Scientist: Our target is a winged helix-turn-helix transcriptional regulator from the Asgard group, possibly a single domain of it. The site spans a glutamate-rich helix and neighbouring strands.

The target sequence is: MIDPLNRKIVNILLEDSRTPYVTIAEKINRSESTVRQRISKLLEKGIIEKYTIQIDPAALGYNSVAYIGLNVESPKLLKVLRDLKKVEGIVTISTTTGDYMILCEIWAEDGVHLTKISEKIEEIDGVLEIRPSMILDKYYL

The starting binder, a nanobody, is: QLQLVESGGGLVQAGGSMRLSCAASRNIVGDSVGWHRQAPGKQRELVAKISKEKPLYADSVKGRFTISRDNTKNTVYLQMNSLKVEDTAVYYCAAIDFAAFENYWGQGTQVTVSS

The predicted pose of the binder on its target:
Amino acid sequence: MIDPLNRKIVNILLEDSRTPYVTIAEKINRSESTVRQRISKLLEKGIIEKYTIQIDPAALGYNSVAYIGLNVESPKLLKVLRDLKKVEGIVTISTTTGDYMILCEIWAEDGVHLTKISEKIEEIDGVLEIRPSMILDKYYL
Amino acid sequence: QLQLVESGGGLVQAGGSMRLSCAASRNIVGDSVGWHRQAPGKQRELVAKISKEKPLYADSVKGRFTISRDNTKNTVYLQMNSLKVEDTAVYYCAAIDFAAFENYWGQGTQVTVSS
């Protein structure tokens, strides 16, 4: 459970994680040392899991990006998740409700590479069907 | 574009046999092709698929159903033996075209197993 002051700090970081601690402190009317101590504890407790960046995959040569939804044999869900983690090109894996049990985001160099990744996924023991969808545009809010 | 046309469905007595065919509009050697079924009030489920020459079967049909492919006729077959009333469903042929990154489905064929 996150307290109101930590919630304010996290909301500022969610908009810009490079916001200087002195700026955060001014916004929440606290000392810089208070902000630093609270962020350090949020990291220690794993509430802030990591800092990362959003990037255009094409800038790294990934010109074919896609989602692949999977349905799997229910007893093999954990095994399929472990096997998916070994497939190069998968950047996120989620378990979901609805039409899929698993949703993967794939970054591939081109269409040929995307085909190879998709074939590897379909051949994993326990995978019943895949539903490929090309990502045309992504909008971050 | 890939078109899939099912045939061979109909009425059969429990314990009987039936063979479904799925004719494809082009060569399907590189595709994953299979059969799904949907009984009234149930979600569609995989019955069998074949990728290259390796078949996979749902547990409910293992030992009773056989999937096979005739690449000279661009046709996939589902041989259904020892049919049960619970096998009653609409059977759909489906294919994954990996090069086009798309799924294709047929219109379905009704299989009804009477006791």

Colleague: Every structure and change in binding here is a computational prediction, not an observation. Numbering runs sequentially along each chain, without an antibody scheme.

Scientist: With the start as our working design, what does phenylalanine in place of Asn103, in CDR3, do?

Colleague: That design ranks worse. Asn103 hydrogen-bonds to the backbone of target Ile130, which a phenylalanine side chain cannot do. That may explain the drop, but the new complex is too uncertain to read.

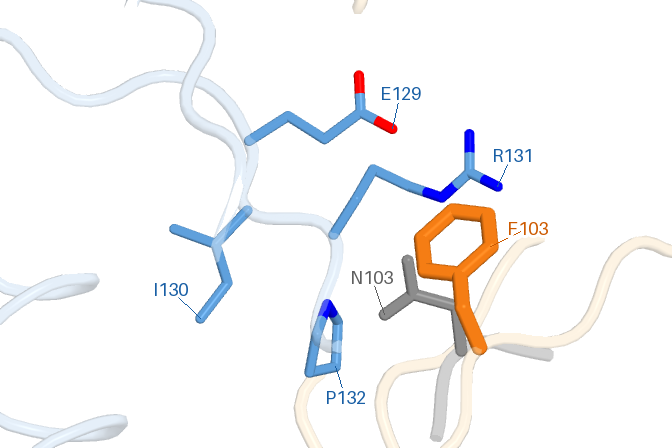
Phenylalanine in place of Asn103 near target Ile130, with the old side chain gray, the new one orange and target residues blue. Only one of the repeated predictions is pictured each time, with dashes for its possible hydrogen bonds; only those that persist from model to model count as bonds in the text.

Scientist: And arginine in place of Leu56, in CDR2?

Colleague: Predicted affinity is about unchanged. Leu56 has no consistent contact, while arginine grazes target Glu123, Ile124, Asp125 and Val127. Elsewhere, binder His36 and Ser51 gain hydrogen bonds to target Glu129 and Glu122, respectively, but binder Asn103 loses its bond. Perhaps these changes cancel. Leucine stays.

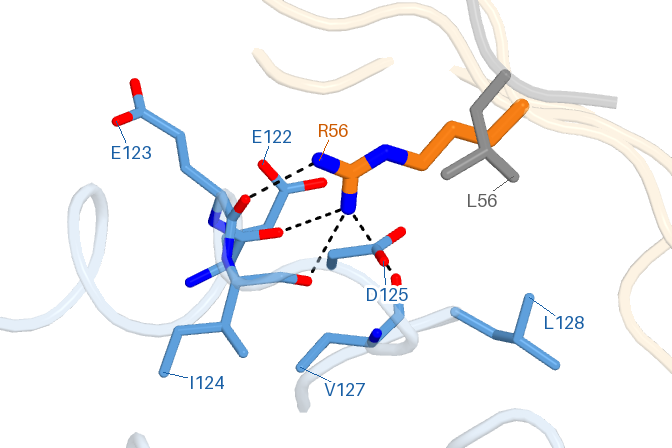
Arginine in place of Leu56, with target Glu123, Ile124, Asp125 and Val127.

Scientist: What about aspartate in place of Glu102, in CDR3?

Colleague: It ranks about the same and is not kept. Both side chains only brush target Pro132, and both are negative, so shortening this one seems to matter little.

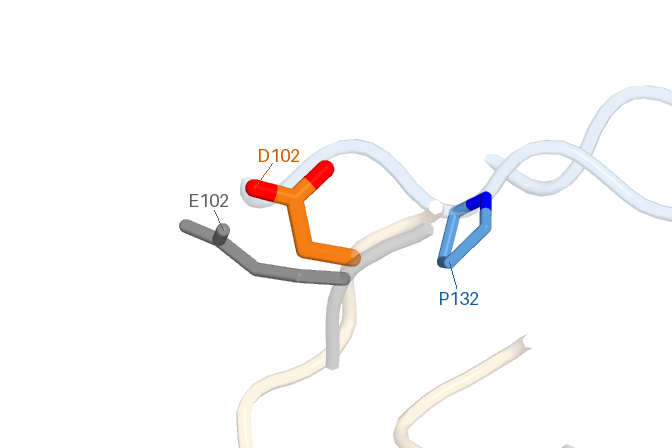
Aspartate in place of Glu102, beside target Pro132.

Scientist: Suppose we have glutamate in place of Lys49, in CDR2, and serine in place of Asn103?

Colleague: The pair is predicted to diminish binding. Lys49 forms a salt bridge with target Glu122 and hydrogen-bonds to the backbone of target Val127 and Leu128. Glutamate could repel Glu122, and serine may be too short to keep Asn103's bond. No reliable pose emerges, and the effects cannot be separated.

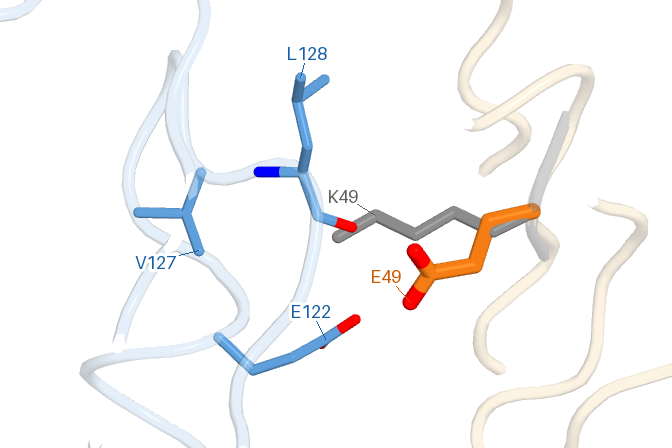
Glutamate in place of Lys49, overlaid on the earlier pose, with target Glu122, Val127 and Leu128.

Scientist: How about arginine in place of Leu56 together with valine in place of Phe101, in CDR3?

Colleague: This is a poorer predicted binder. Phe101 lies against a largely hydrophobic patch of target Ala66, Ile68, Leu114, Pro132, Ser133 and Met134. The new contacts are uncertain, but since the arginine alone is neutral, the likely cause is valine, which would cover less of that patch.

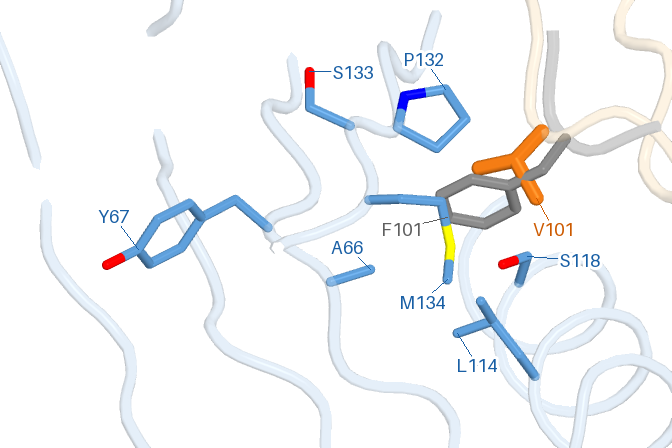
Valine in place of Phe101, with target Ala66, Leu114, Pro132, Ser133 and Met134.

Scientist: And lysine in place of Phe98, also in CDR3?

Colleague: Predicted affinity decreases. Phe98 rests against Ser118, Glu119 and Glu122 on the target helix and has a backbone hydrogen bond with target Thr115. The lysine design cannot be placed reliably, but a complementary charge apparently does not make up for losing the broad ring.

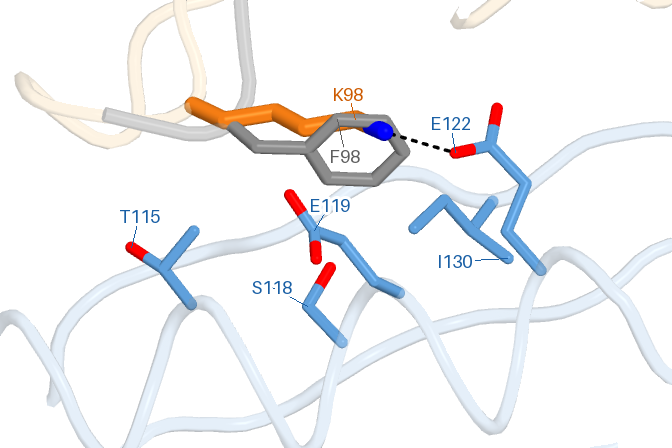
Lysine in place of Phe98, with target Thr115, Ser118, Glu119 and Glu122.

Scientist: What happens with arginine in place of Asn103?

Colleague: The design ranks worse, and its contacts are unresolved. Arginine can donate hydrogen bonds, but it is much longer than asparagine. Taken with the phenylalanine result, this suggests that the backbone of target Ile130 suits a compact polar partner.

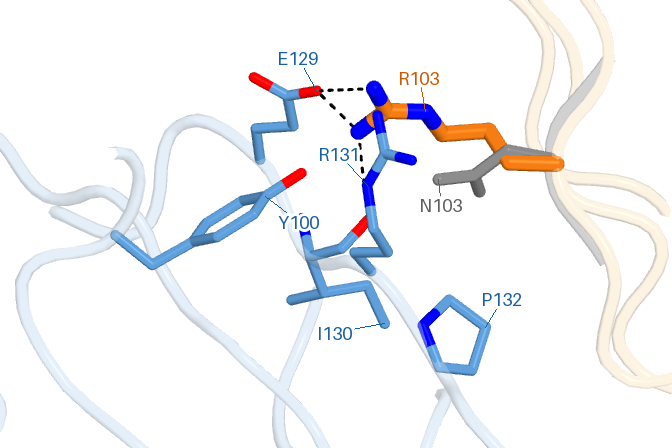
Arginine in place of Asn103, with target Glu129, Ile130, Arg131 and Pro132.

Scientist: What about glutamine in place of Glu102?

Colleague: It ranks better and becomes the working design. Glutamine skims target Pro132 just as glutamate does, while binder Ser51 gains a hydrogen bond to target Glu122. The local contact explains little. Since aspartate keeps the charge and makes no difference, removing a negative charge near an acidic site may be what helps.

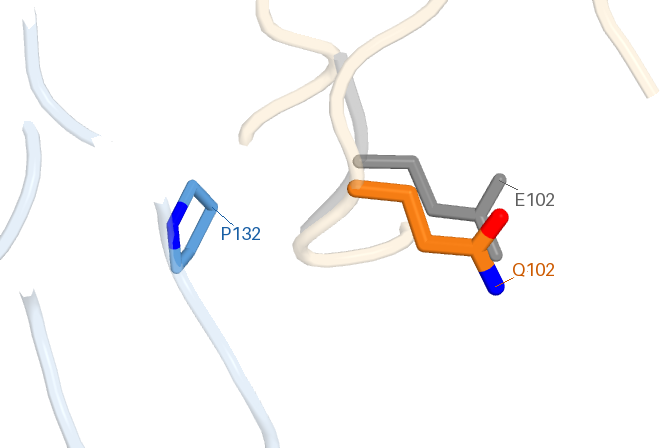
Glutamine in place of Glu102, beside target Pro132.

Scientist: On that background, how do serine in place of Phe98 and asparagine in place of Ala99 fare?

Colleague: Predicted affinity decreases sharply. In the working design, Phe98 covers target Thr115, Ser118, Glu119 and Glu122, whereas its CDR3 neighbour Ala99 hardly reaches Thr115. Losing the ring is a plausible cause, but the pose is uncertain and this design does not separate the replacements.

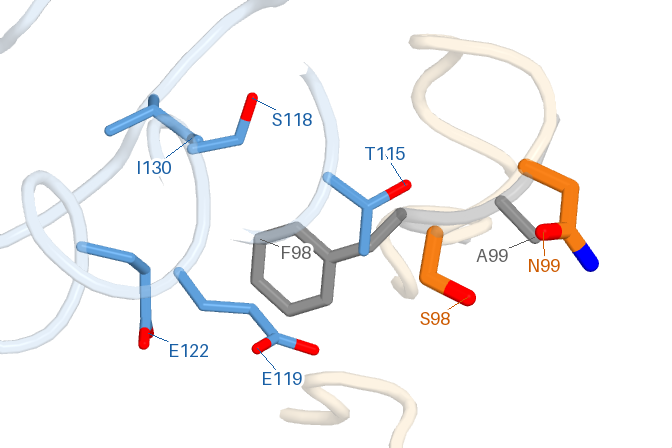
Serine in place of Phe98 and asparagine in place of Ala99, overlaid on the earlier pose, with target Thr115, Ser118, Glu119 and Glu122.

Scientist: And asparagine in place of Ile96, in CDR3?

Colleague: That makes a poorer predicted binder. Ile96 has a hydrophobic contact with target Ile130. Where asparagine would sit is unclear, but a polar amide is probably a poor match for that nonpolar side chain.

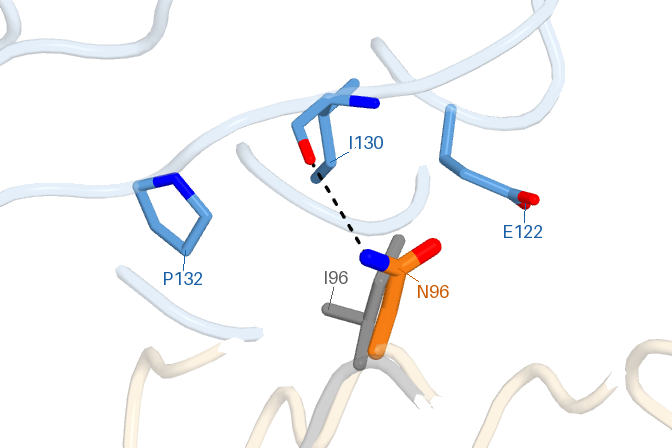
Asparagine in place of Ile96, with target Glu122, Ile130 and Pro132.

Scientist: What does methionine in place of Phe98 do?

Colleague: It ranks far worse, with no dependable pose. Methionine is hydrophobic, but flexible and without the flat face that Phe98 offers the target helix. Alongside the lysine and serine designs, this suggests that the ring's shape matters.

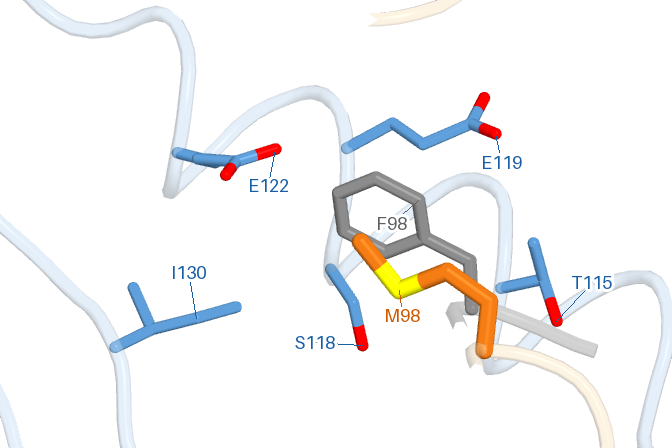
Methionine in place of Phe98, with target Thr115, Ser118, Glu119 and Glu122.

Scientist: How about phenylalanine in place of Ser51, in CDR2?

Colleague: Predicted affinity increases greatly. Serine's hydrogen bond to target Glu122 gives way to a ring lying across target Glu119, Glu122 and Glu123, and binder Ser32 also settles against Glu122. Glutamates have nonpolar carbons beneath their charged tips, and covering these may be worth more than the lost bond. Phe51 joins Gln102 in the working design.

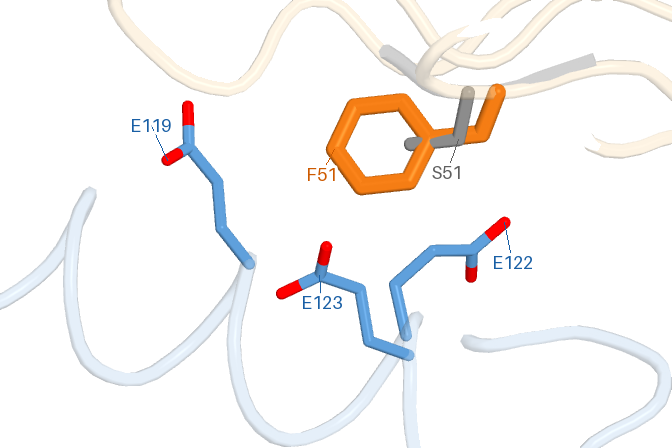
Phenylalanine in place of Ser51, with target Glu119, Glu122 and Glu123.

Scientist: And asparagine in place of Phe51?

Colleague: This is a far poorer predicted binder. Asparagine hydrogen-bonds to target Glu122, as serine does, but the ring's contacts disappear, along with binder Ser32's packing against Glu122. That supports the idea that coverage matters more here than a hydrogen bond.

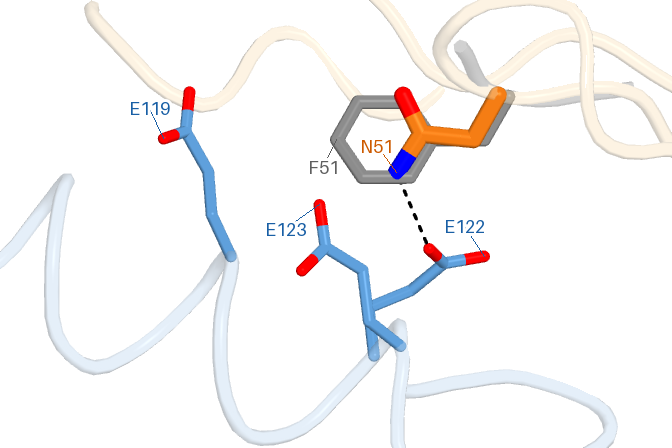
Asparagine in place of Phe51, with target Glu119, Glu122 and Glu123.

Scientist: What about leucine in place of Phe51?

Colleague: It ranks far worse too. Leucine still meets target Glu122 and Glu123 but misses Glu119. Added packing by binder Lys49 on target Glu122 and binder Phe98 on target Thr115 does not compensate. The position seems to need the reach or flatness of the ring, so Phe51 stays.

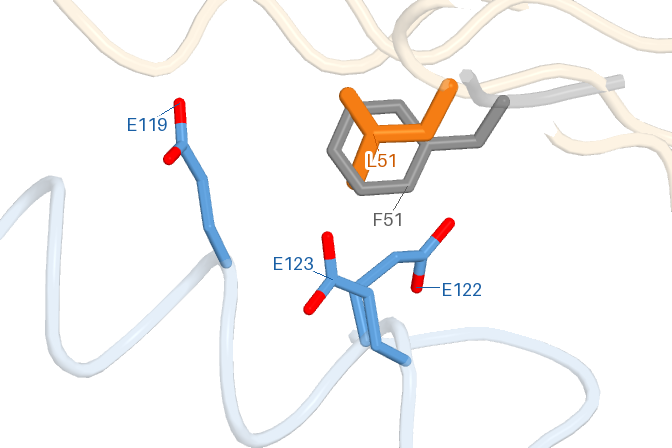
Leucine in place of Phe51, with target Glu119, Glu122 and Glu123.

Scientist: What does asparagine in place of Ala99 do by itself?

Colleague: Predicted affinity holds about level, so alanine stays. A glancing contact with target Thr115 becomes a hydrogen bond, which may only repay the cost of taking the amide from water. Although the background now includes Phe51, this points to the serine at position 98 as the trouble in the earlier pair.

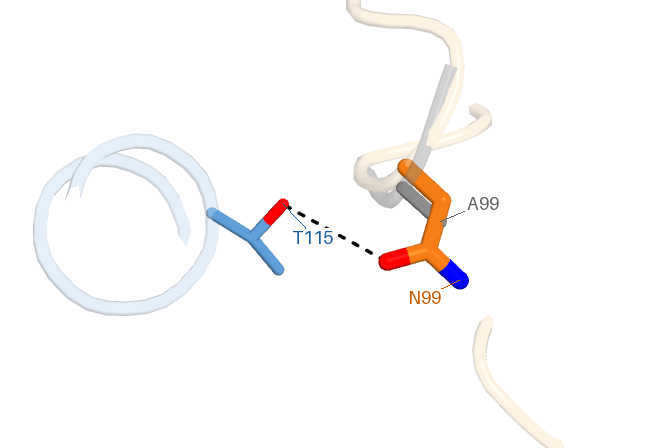
Asparagine in place of Ala99, beside target Thr115.

Scientist: And phenylalanine in place of Leu56, with leucine in place of Ile96?

Colleague: Together they are predicted to boost binding, and both enter the working design. Leu56 only brushes target Val127 and Leu128, whereas Phe56 sits against target Glu73 and Leu128. Leu96 keeps the contact with target Ile130 and adds Pro132. Both extend the packing, so neither can take sole credit.

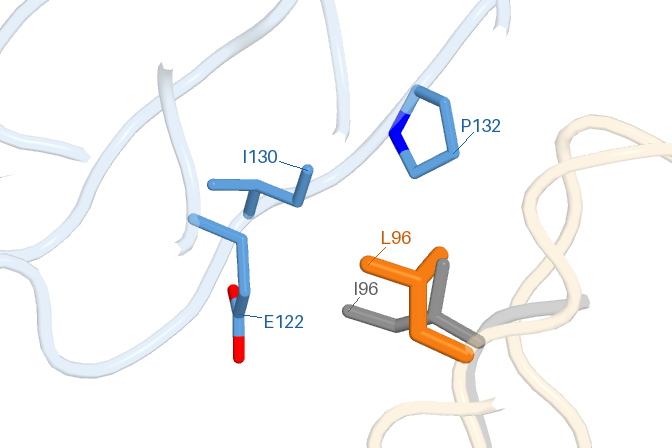
Leucine in place of Ile96, with target Glu122, Ile130 and Pro132.

Scientist: How does tryptophan in place of Lys49 fare?

Colleague: It is predicted to diminish binding greatly. Tryptophan cannot keep the salt bridge to target Glu122, and its bulk probably disrupts the bonds to the backbone of target Val127 and Leu128, though its placement is uncertain. The earlier glutamate design is also consistent with a need for lysine's slender, positive side chain.

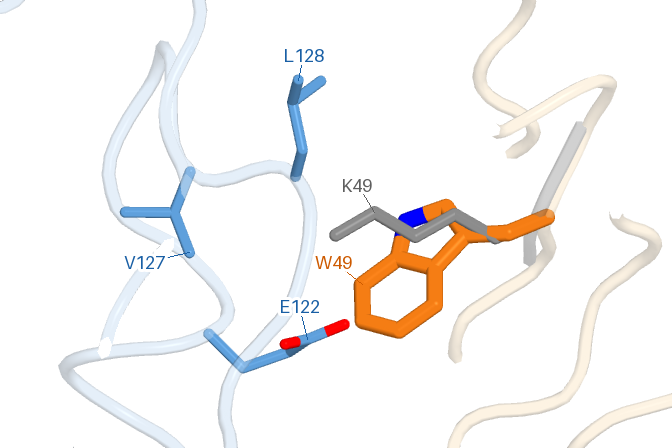
Tryptophan in place of Lys49, overlaid on the earlier pose, with target Glu122, Val127 and Leu128.

Scientist: And isoleucine in place of Phe56?

Colleague: It ranks about the same, so Phe56 stays. Isoleucine keeps the contact with target Leu128 but loses target Glu73, which now has the like-charged binder Asp59 nearby. The ring therefore seems dispensable here. That hints that Leu96 contributes to the paired gain, though no design tests it alone.

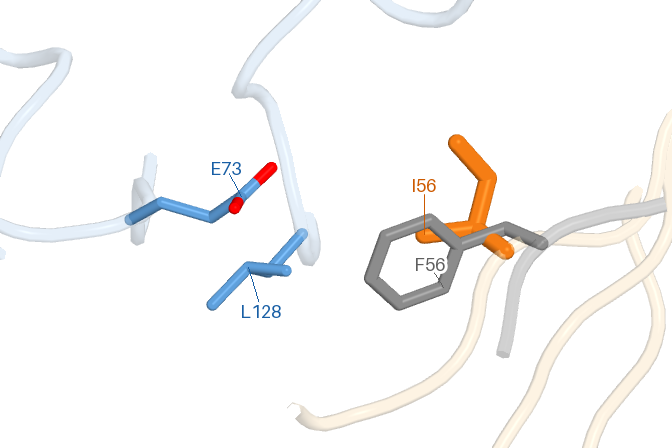
Isoleucine in place of Phe56, with target Glu73 and Leu128.

Scientist: Which design comes out best overall?

Colleague: The one with phenylalanine in place of both Ser51 and Leu56, leucine in place of Ile96, and glutamine in place of Glu102. It ranks far better than the start. Its confidently modelled interface also includes salt bridges from binder Arg44 to target Glu129, and from binder Lys52 to target Glu119 and Glu123.

Its sequence is: QLQLVESGGGLVQAGGSMRLSCAASRNIVGDSVGWHRQAPGKQRELVAKIFKEKPFYADSVKGRFTISRDNTKNTVYLQMNSLKVEDTAVYYCAALDFAAFQNYWGQGTQVTVSS

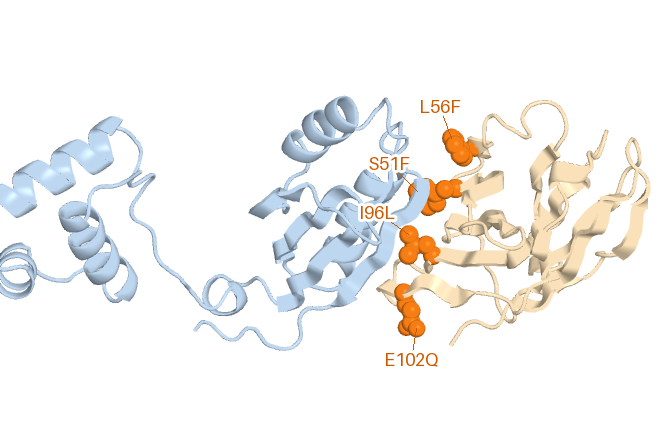
The whole final complex, with the target pale blue, the binder pale orange and side chains that differ from the start as orange spheres.

Scientist: So what does this target want from a binder?

Colleague: The predictions favor aromatic rings at binder positions 51 and 98, against the target's acidic helix, and at 101, on the hydrophobic patch beside it. They favor lysine at 49, pairing with target Glu122 and the nearby backbone, and asparagine at 103, bonding to the backbone of target Ile130. Hydrophobic side chains suit 96, against target Ile130, and 56, against target Leu128, though 56 is tolerant. At 102, neutral glutamine ranks above either acid.

They argue against trading the rings at 51, 98 or 101 for smaller or flexible side chains, putting bulky residues at 49 or 103, or making 96 polar. Nor does an extra positive charge or hydrogen bond reliably raise predicted affinity. Even this acidic surface appears to reward broad, close packing around well-placed polar contacts.